The target is integration host factor subunit alpha from Pseudoruegeria.

Target sequence: MSEEQEQTAGEETAPVVNRKELLERVAAEAEVRKQIARPIVEATLAVLARALAEGEEINLQPLGNIKIKRTDDNENAHVIHARIRQSKSYGENLDSEVAEAFE

Starting minibinder sequence: QSESELSKYYYEPEIEVIIVIAKGQESLFEDAVLVILTKLLELRKLPGKGKRTFRMVVTVDNNKITSVMEELSSEENQ

However plausible they look, all the structures and binding effects that follow are computed predictions, not measurements.

Is the S7E design predicted to bind the target more strongly than the starting binder, our first incumbent?

Result: No, it appears comparable. Ser7, in the binder's first helix, only grazes the target's Lys88, and glutamate finds no lasting partner despite its opposite charge. The incumbent stays.

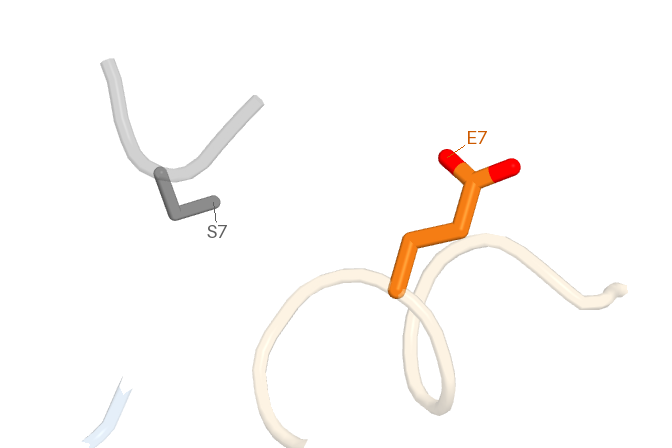
S7E, with the old binder laid onto the new pose and no target residue near enough to draw; in close-ups the old side chain is gray, the new one orange and target residues blue. Dashes in these pictures mark polar contacts in a single prediction; the text counts only contacts that most of the models share.

True or false: compared with the incumbent, F29L changes predicted binding very little.

Result: False; predicted binding improves. Phe29, in the binder's second helix, lies against the target's Ala49, Ala53 and Ile80, whereas leucine keeps only Ala49. The binder repositions, and its Pro13 gains a backbone hydrogen bond to the target's Gln86. Binder Ile19 reaches target Ile80, binder Val33 trades target Leu52 for Leu48, and some packing is lost elsewhere. A smaller hydrophobic side chain may let the helix and strand settle better. F29L becomes the incumbent.

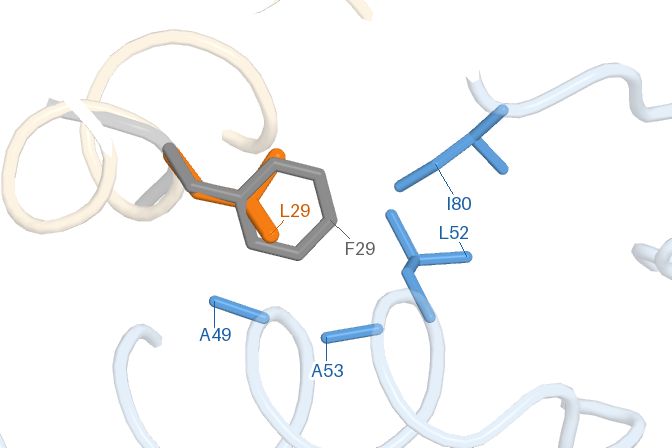
F29L, with the target's Ala49, Leu52, Ala53 and Ile80.

What is the verdict on V17H: tighter, looser or the same predicted binding?

Result: Much looser, and the model cannot place the binder reliably. Val17, in the binder's first strand, makes a backbone hydrogen bond with the target's Ala82 and rests against Ala82 and Ile84. Valine suits both a strand and this nonpolar surface, while the larger, polar histidine probably fits poorly. Valine stays.

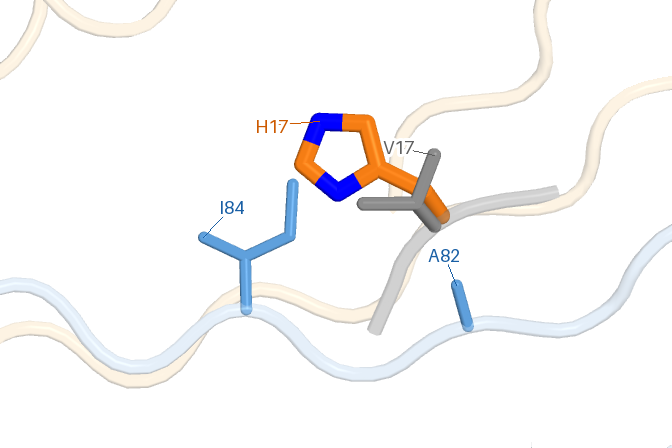
V17H, with the target's Ala82 and Ile84.

Is the design combining P13I and L41A predicted to bind more strongly?

Result: Yes, it appears to bind more strongly. In the binder's first strand, Ile13 keeps proline's backbone hydrogen bond to the target's Gln86 but not its packing there. In the second helix, Leu41 leans on the target's Leu63, which alanine only brushes. Binder Arg44 now reaches Leu63, and binder Glu12 forms a salt bridge with target Arg85, although binder Glu14 and Ile15 lose some packing.

Isoleucine favors a strand more than proline does, and alanine may make room for Arg44, but neither change is tested alone. Both join F29L in the incumbent.

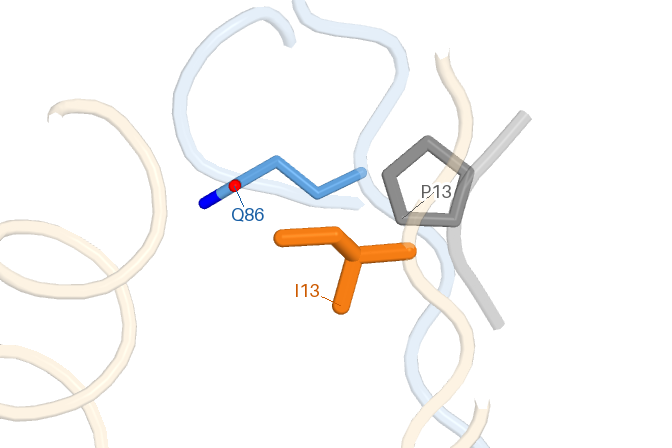
P13I, with the target's Gln86.

True or false: E30A makes little difference to predicted binding.

Result: False; predicted binding deteriorates. Glu30, on the binder's second helix, forms a salt bridge with the target's Arg19 and lies along Leu45, Ala46 and Ala49. Alanine retains only Leu45. Losing both charge and reach is the likely cost, so glutamate stays.

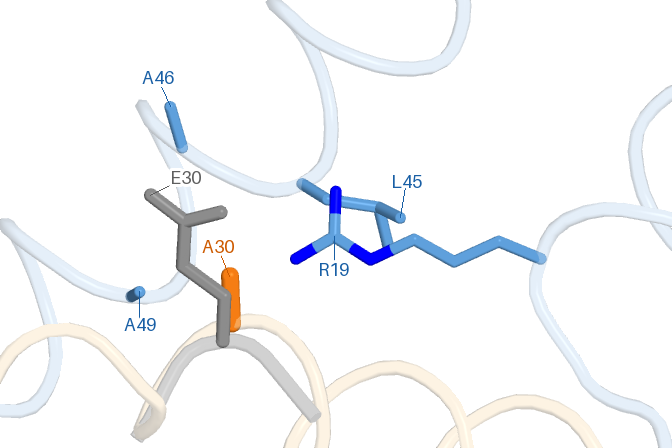
E30A, with the target's Arg19, Leu45, Ala46 and Ala49.

Does S4E give tighter, looser or the same predicted binding?

Result: About the same. Neither serine nor glutamate at this spot in the binder's first helix holds on to the target, so the added charge has no evident partner. The change is dropped.

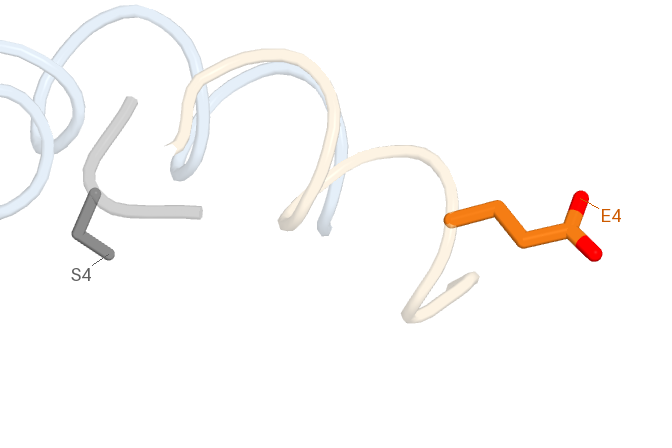
S4E, with the old binder laid onto the new pose and no target residue close enough to draw.

Is the design with K8L and I21V predicted to bind more strongly?

Result: No, it appears comparable. Position 8, in the binder's first helix, has no lasting target contact as lysine or leucine. In the first strand, Val21 makes the same backbone hydrogen bond to the target's His78 as Ile21, so the lost carbon seems dispensable. Neither change is kept.

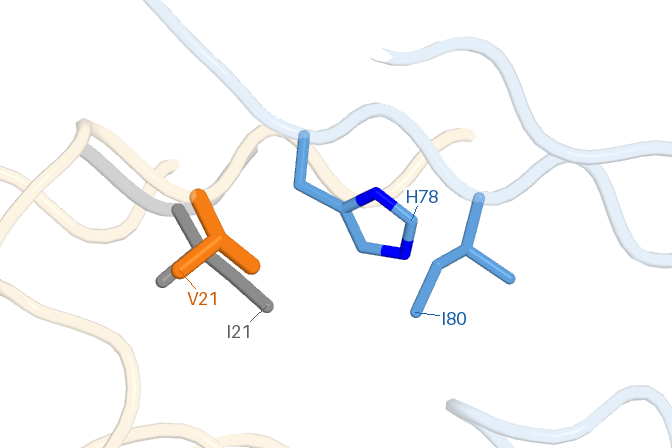
I21V, with the target's His78 and Ile80.

True or false: V57T and T59I together leave predicted binding nearly unchanged.

Result: True. Both positions lie in the binder's second strand and have no persistent target contact before or after. All these side chains branch near the backbone, which probably keeps the strand intact. The incumbent stands.

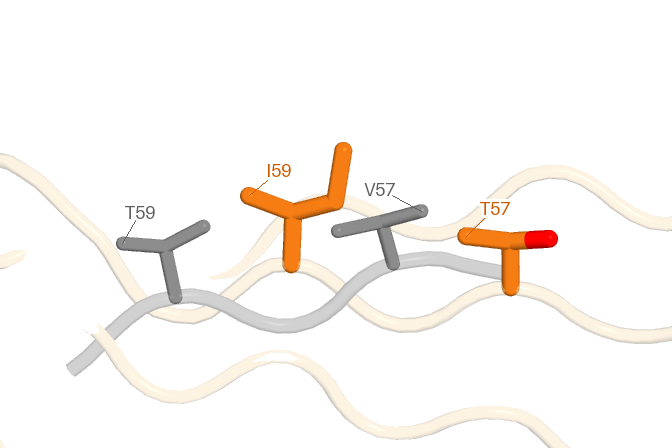
V57T and T59I, with no target residue near enough to show.

What about L29E: is the predicted binding tighter, looser or the same?

Result: Far looser, with no dependable bound arrangement. The binder's Leu29 sits against the target's Ala49, and glutamate would bring a charge to that nonpolar patch. With leucine ahead of phenylalanine and glutamate well behind leucine, the site seems to prefer a hydrophobic residue of moderate size. Leucine stays.

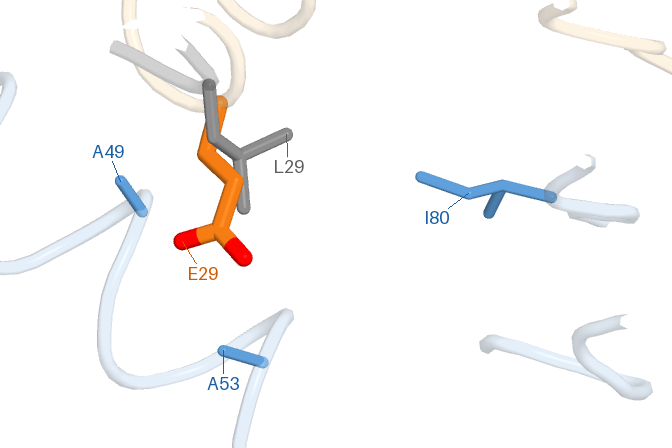
L29E, with the target's Ala49, Ala53 and Ile80.

Is T59I on its own predicted to strengthen binding?

Result: No, it appears comparable. The binder's second strand gains no stable hold on the target from a more hydrophobic residue here, and the change is set aside.

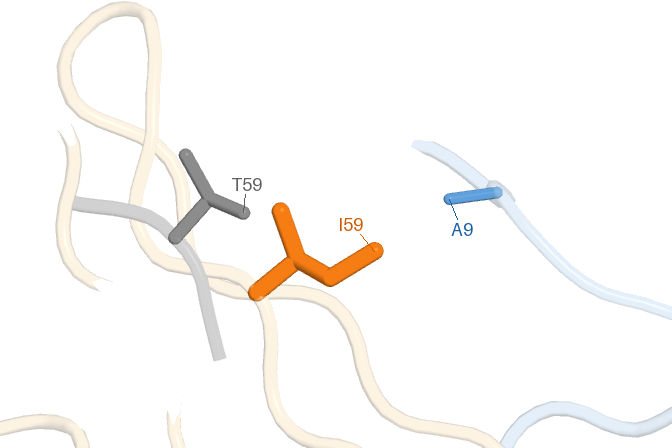
T59I, with the target's Ala9.

True or false: L40I changes predicted binding very little.

Result: False; predicted binding deteriorates sharply. Leu40, in the binder's second helix, nestles against the target's Leu63 and Ile84 and has a backbone hydrogen bond to Gln86. Isoleucine keeps these and adds packing with Gln86, so its own contacts do not explain the drop.

Elsewhere, binder Glu12 loses its salt bridge to target Arg85, binder Val17 its packing with target Ala82, and binder Arg44 its contact with target Leu63. Isoleucine's branch near the backbone suits a helix less well and may disturb the fit. Leucine is retained.

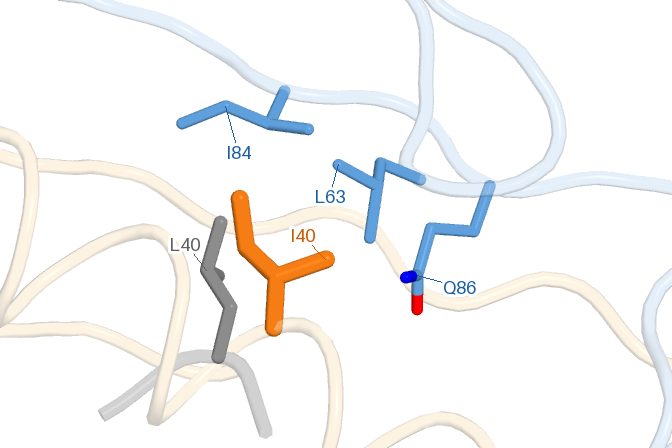
L40I, with the target's Leu63, Ile84 and Gln86.

What is the verdict on L46R with T59I: tighter, looser or the same in prediction?

Result: About the same. Leu46, in a binder loop, has a backbone hydrogen bond to the target's Lys88 that disappears with arginine, and position 59 again stays uninvolved. Binder Glu12 exchanges its salt bridge with target Arg85 for a backbone bond to Gln86 and contact with Lys88. Binder Tyr11 moves from Lys88 to Arg85, and binder Arg44 leaves target Leu63. The gains and losses may cancel, and the incumbent remains.

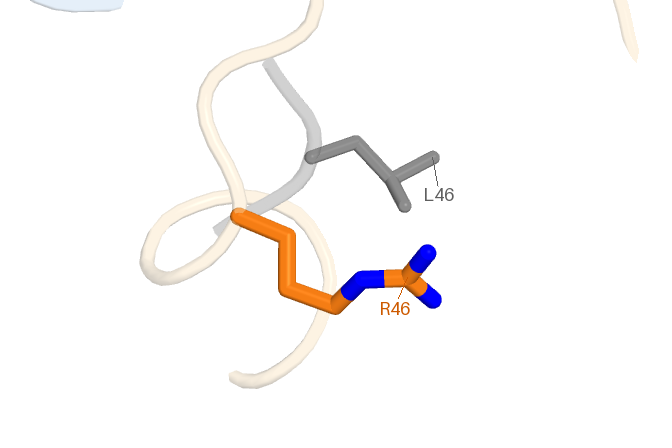
L46R, with no target residue close enough to draw.

Is the design carrying E14A and L40Y predicted to bind more strongly?

Result: No, it appears to bind much more weakly. Glu14, in the binder's first strand, forms a salt bridge with the target's Arg83. Alanine only skims that region, and binder Glu16 takes up the pairing. Tyr40 still meets the target's Leu63 and Ile84 and hydrogen-bonds to the backbone of Leu63 and Gln86, but binder Arg44 loses its Leu63 contact and its backbone bonds to target Gln86 and Lys88.

The ring may displace this end of the helix, which would fit a site shaped for leucine, though the two changes cannot be separated. Neither is kept.

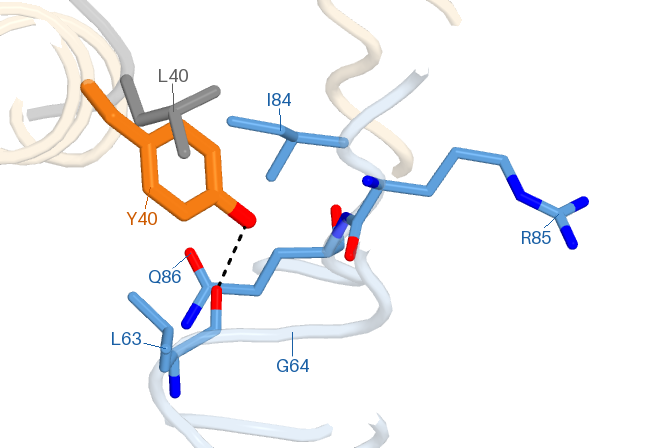
L40Y, with the target's Leu63, Gly64, Ile84, Arg85 and Gln86.

True or false: K23R has little effect on predicted binding.

Result: True. Lys23, in a binder loop, forms a salt bridge with the target's Asp73 and hydrogen bonds to the backbone of Asn74 and Asn76. Arginine preserves these as the binder shifts, adding a bond to the backbone of target Ala77 while giving up packing with Glu75 and Ala77. Either long, positive side chain seems to serve, and lysine stays.

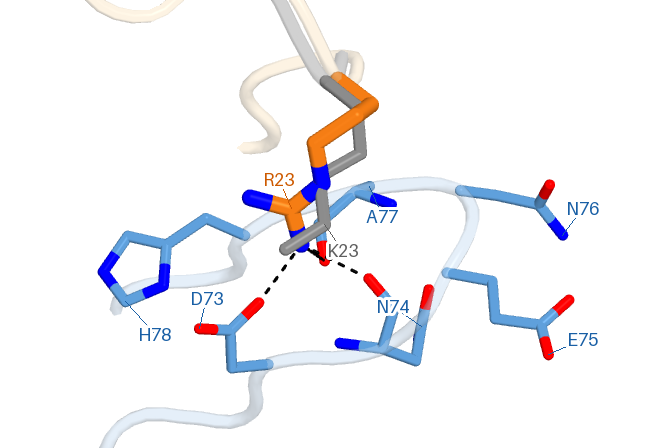
K23R, with the target's Asp73, Asn74, Glu75, Asn76, Ala77 and His78.

For V33Y, is the modelled binding tighter, looser or the same?

Result: Much looser. Val33, in the binder's second helix, fits against the target's Leu48 and Ala49, while tyrosine meets Ala49 and Leu52. The binder moves, its Leu29 leaves target Ala49, and its Arg44 loses both the contact with target Leu63 and the backbone bond to Gln86. The large ring probably wedges the helix out of place, so valine stays.

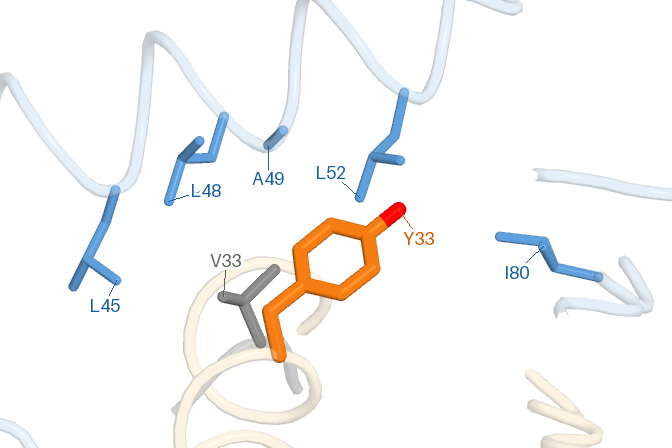
V33Y, with the target's Leu45, Leu48, Ala49, Leu52 and Ile80.

Is the design with L34F and L43S predicted to bind more strongly?

Result: No, it appears to bind more weakly. Both changes lie in the binder's second helix. Leu34 touches the target's Asn18, Arg19, Leu22 and Leu45, and phenylalanine trades the first two for target Val17. Ser43 hydrogen-bonds to the target's Gln86, which leucine only grazed, but the binder shifts and its Arg44 loses a backbone bond to that same residue. The ring's bulk or serine's weaker preference for helices could be responsible. Neither change is adopted.

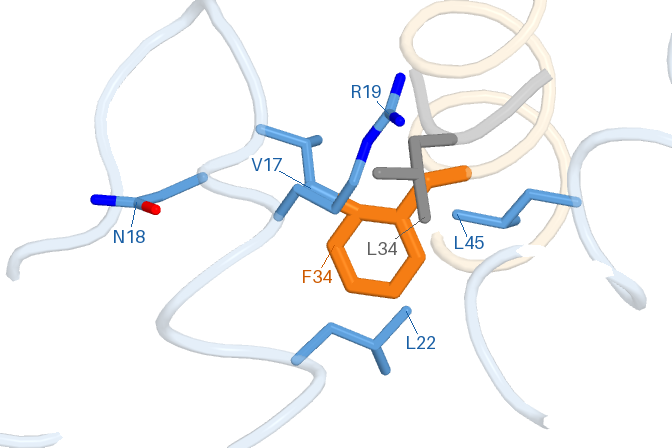
L34F, with the target's Val17, Asn18, Arg19, Leu22 and Leu45.

The best design overall carries P13I, F29L and L41A. It is predicted to bind far better than the starting binder, with a confidently modelled interface.

Final sequence: QSESELSKYYYEIEIEVIIVIAKGQESLLEDAVLVILTKLAELRKLPGKGKRTFRMVVTVDNNKITSVMEELSSEENQ

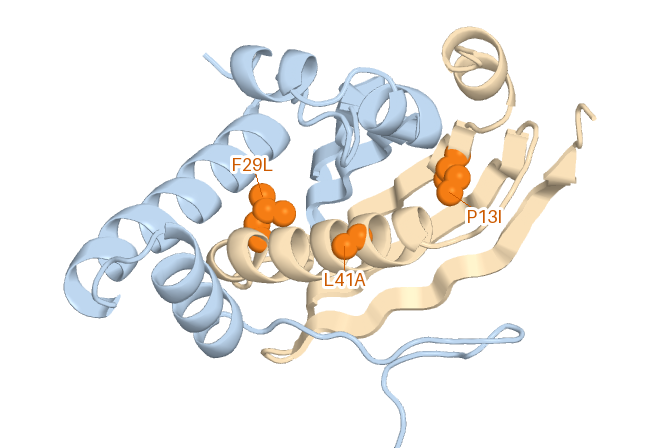
The whole final complex, with the target pale blue, the binder pale orange and the side chains that differ from the start as orange spheres.

So what does this target want? The predictions favor a binder strand, from Ile13 to Ile21, that pairs through its backbone with the target's strand from His78 to Gln86, with a compact nonpolar side chain at binder position 17. Beside it they favor a helix with moderate-sized hydrophobic residues: Leu29, Val33 and Leu34 against the target's helices, and Leu40 against the target's Leu63 and Ile84. Ile13 and Ala41 are favored as a pair, and binder Arg44 loses contacts in several designs predicted to be weaker.

Charges belong where they have partners. The models support glutamate at binder position 30 for the target's Arg19, and lysine or arginine at 23 for its Asp73. Binder Glu12, Glu14 and Asp31 also form salt bridges, though their separate worth is untested.

The predictions argue against histidine at binder position 17, glutamate at 29, alanine at 30, isoleucine at 40 and aromatic rings at 29 and 33. Rings at 34 and 40 are suspect too, but appear only alongside other changes. The changes tried in the binder's first helix and second strand bring no predicted gain.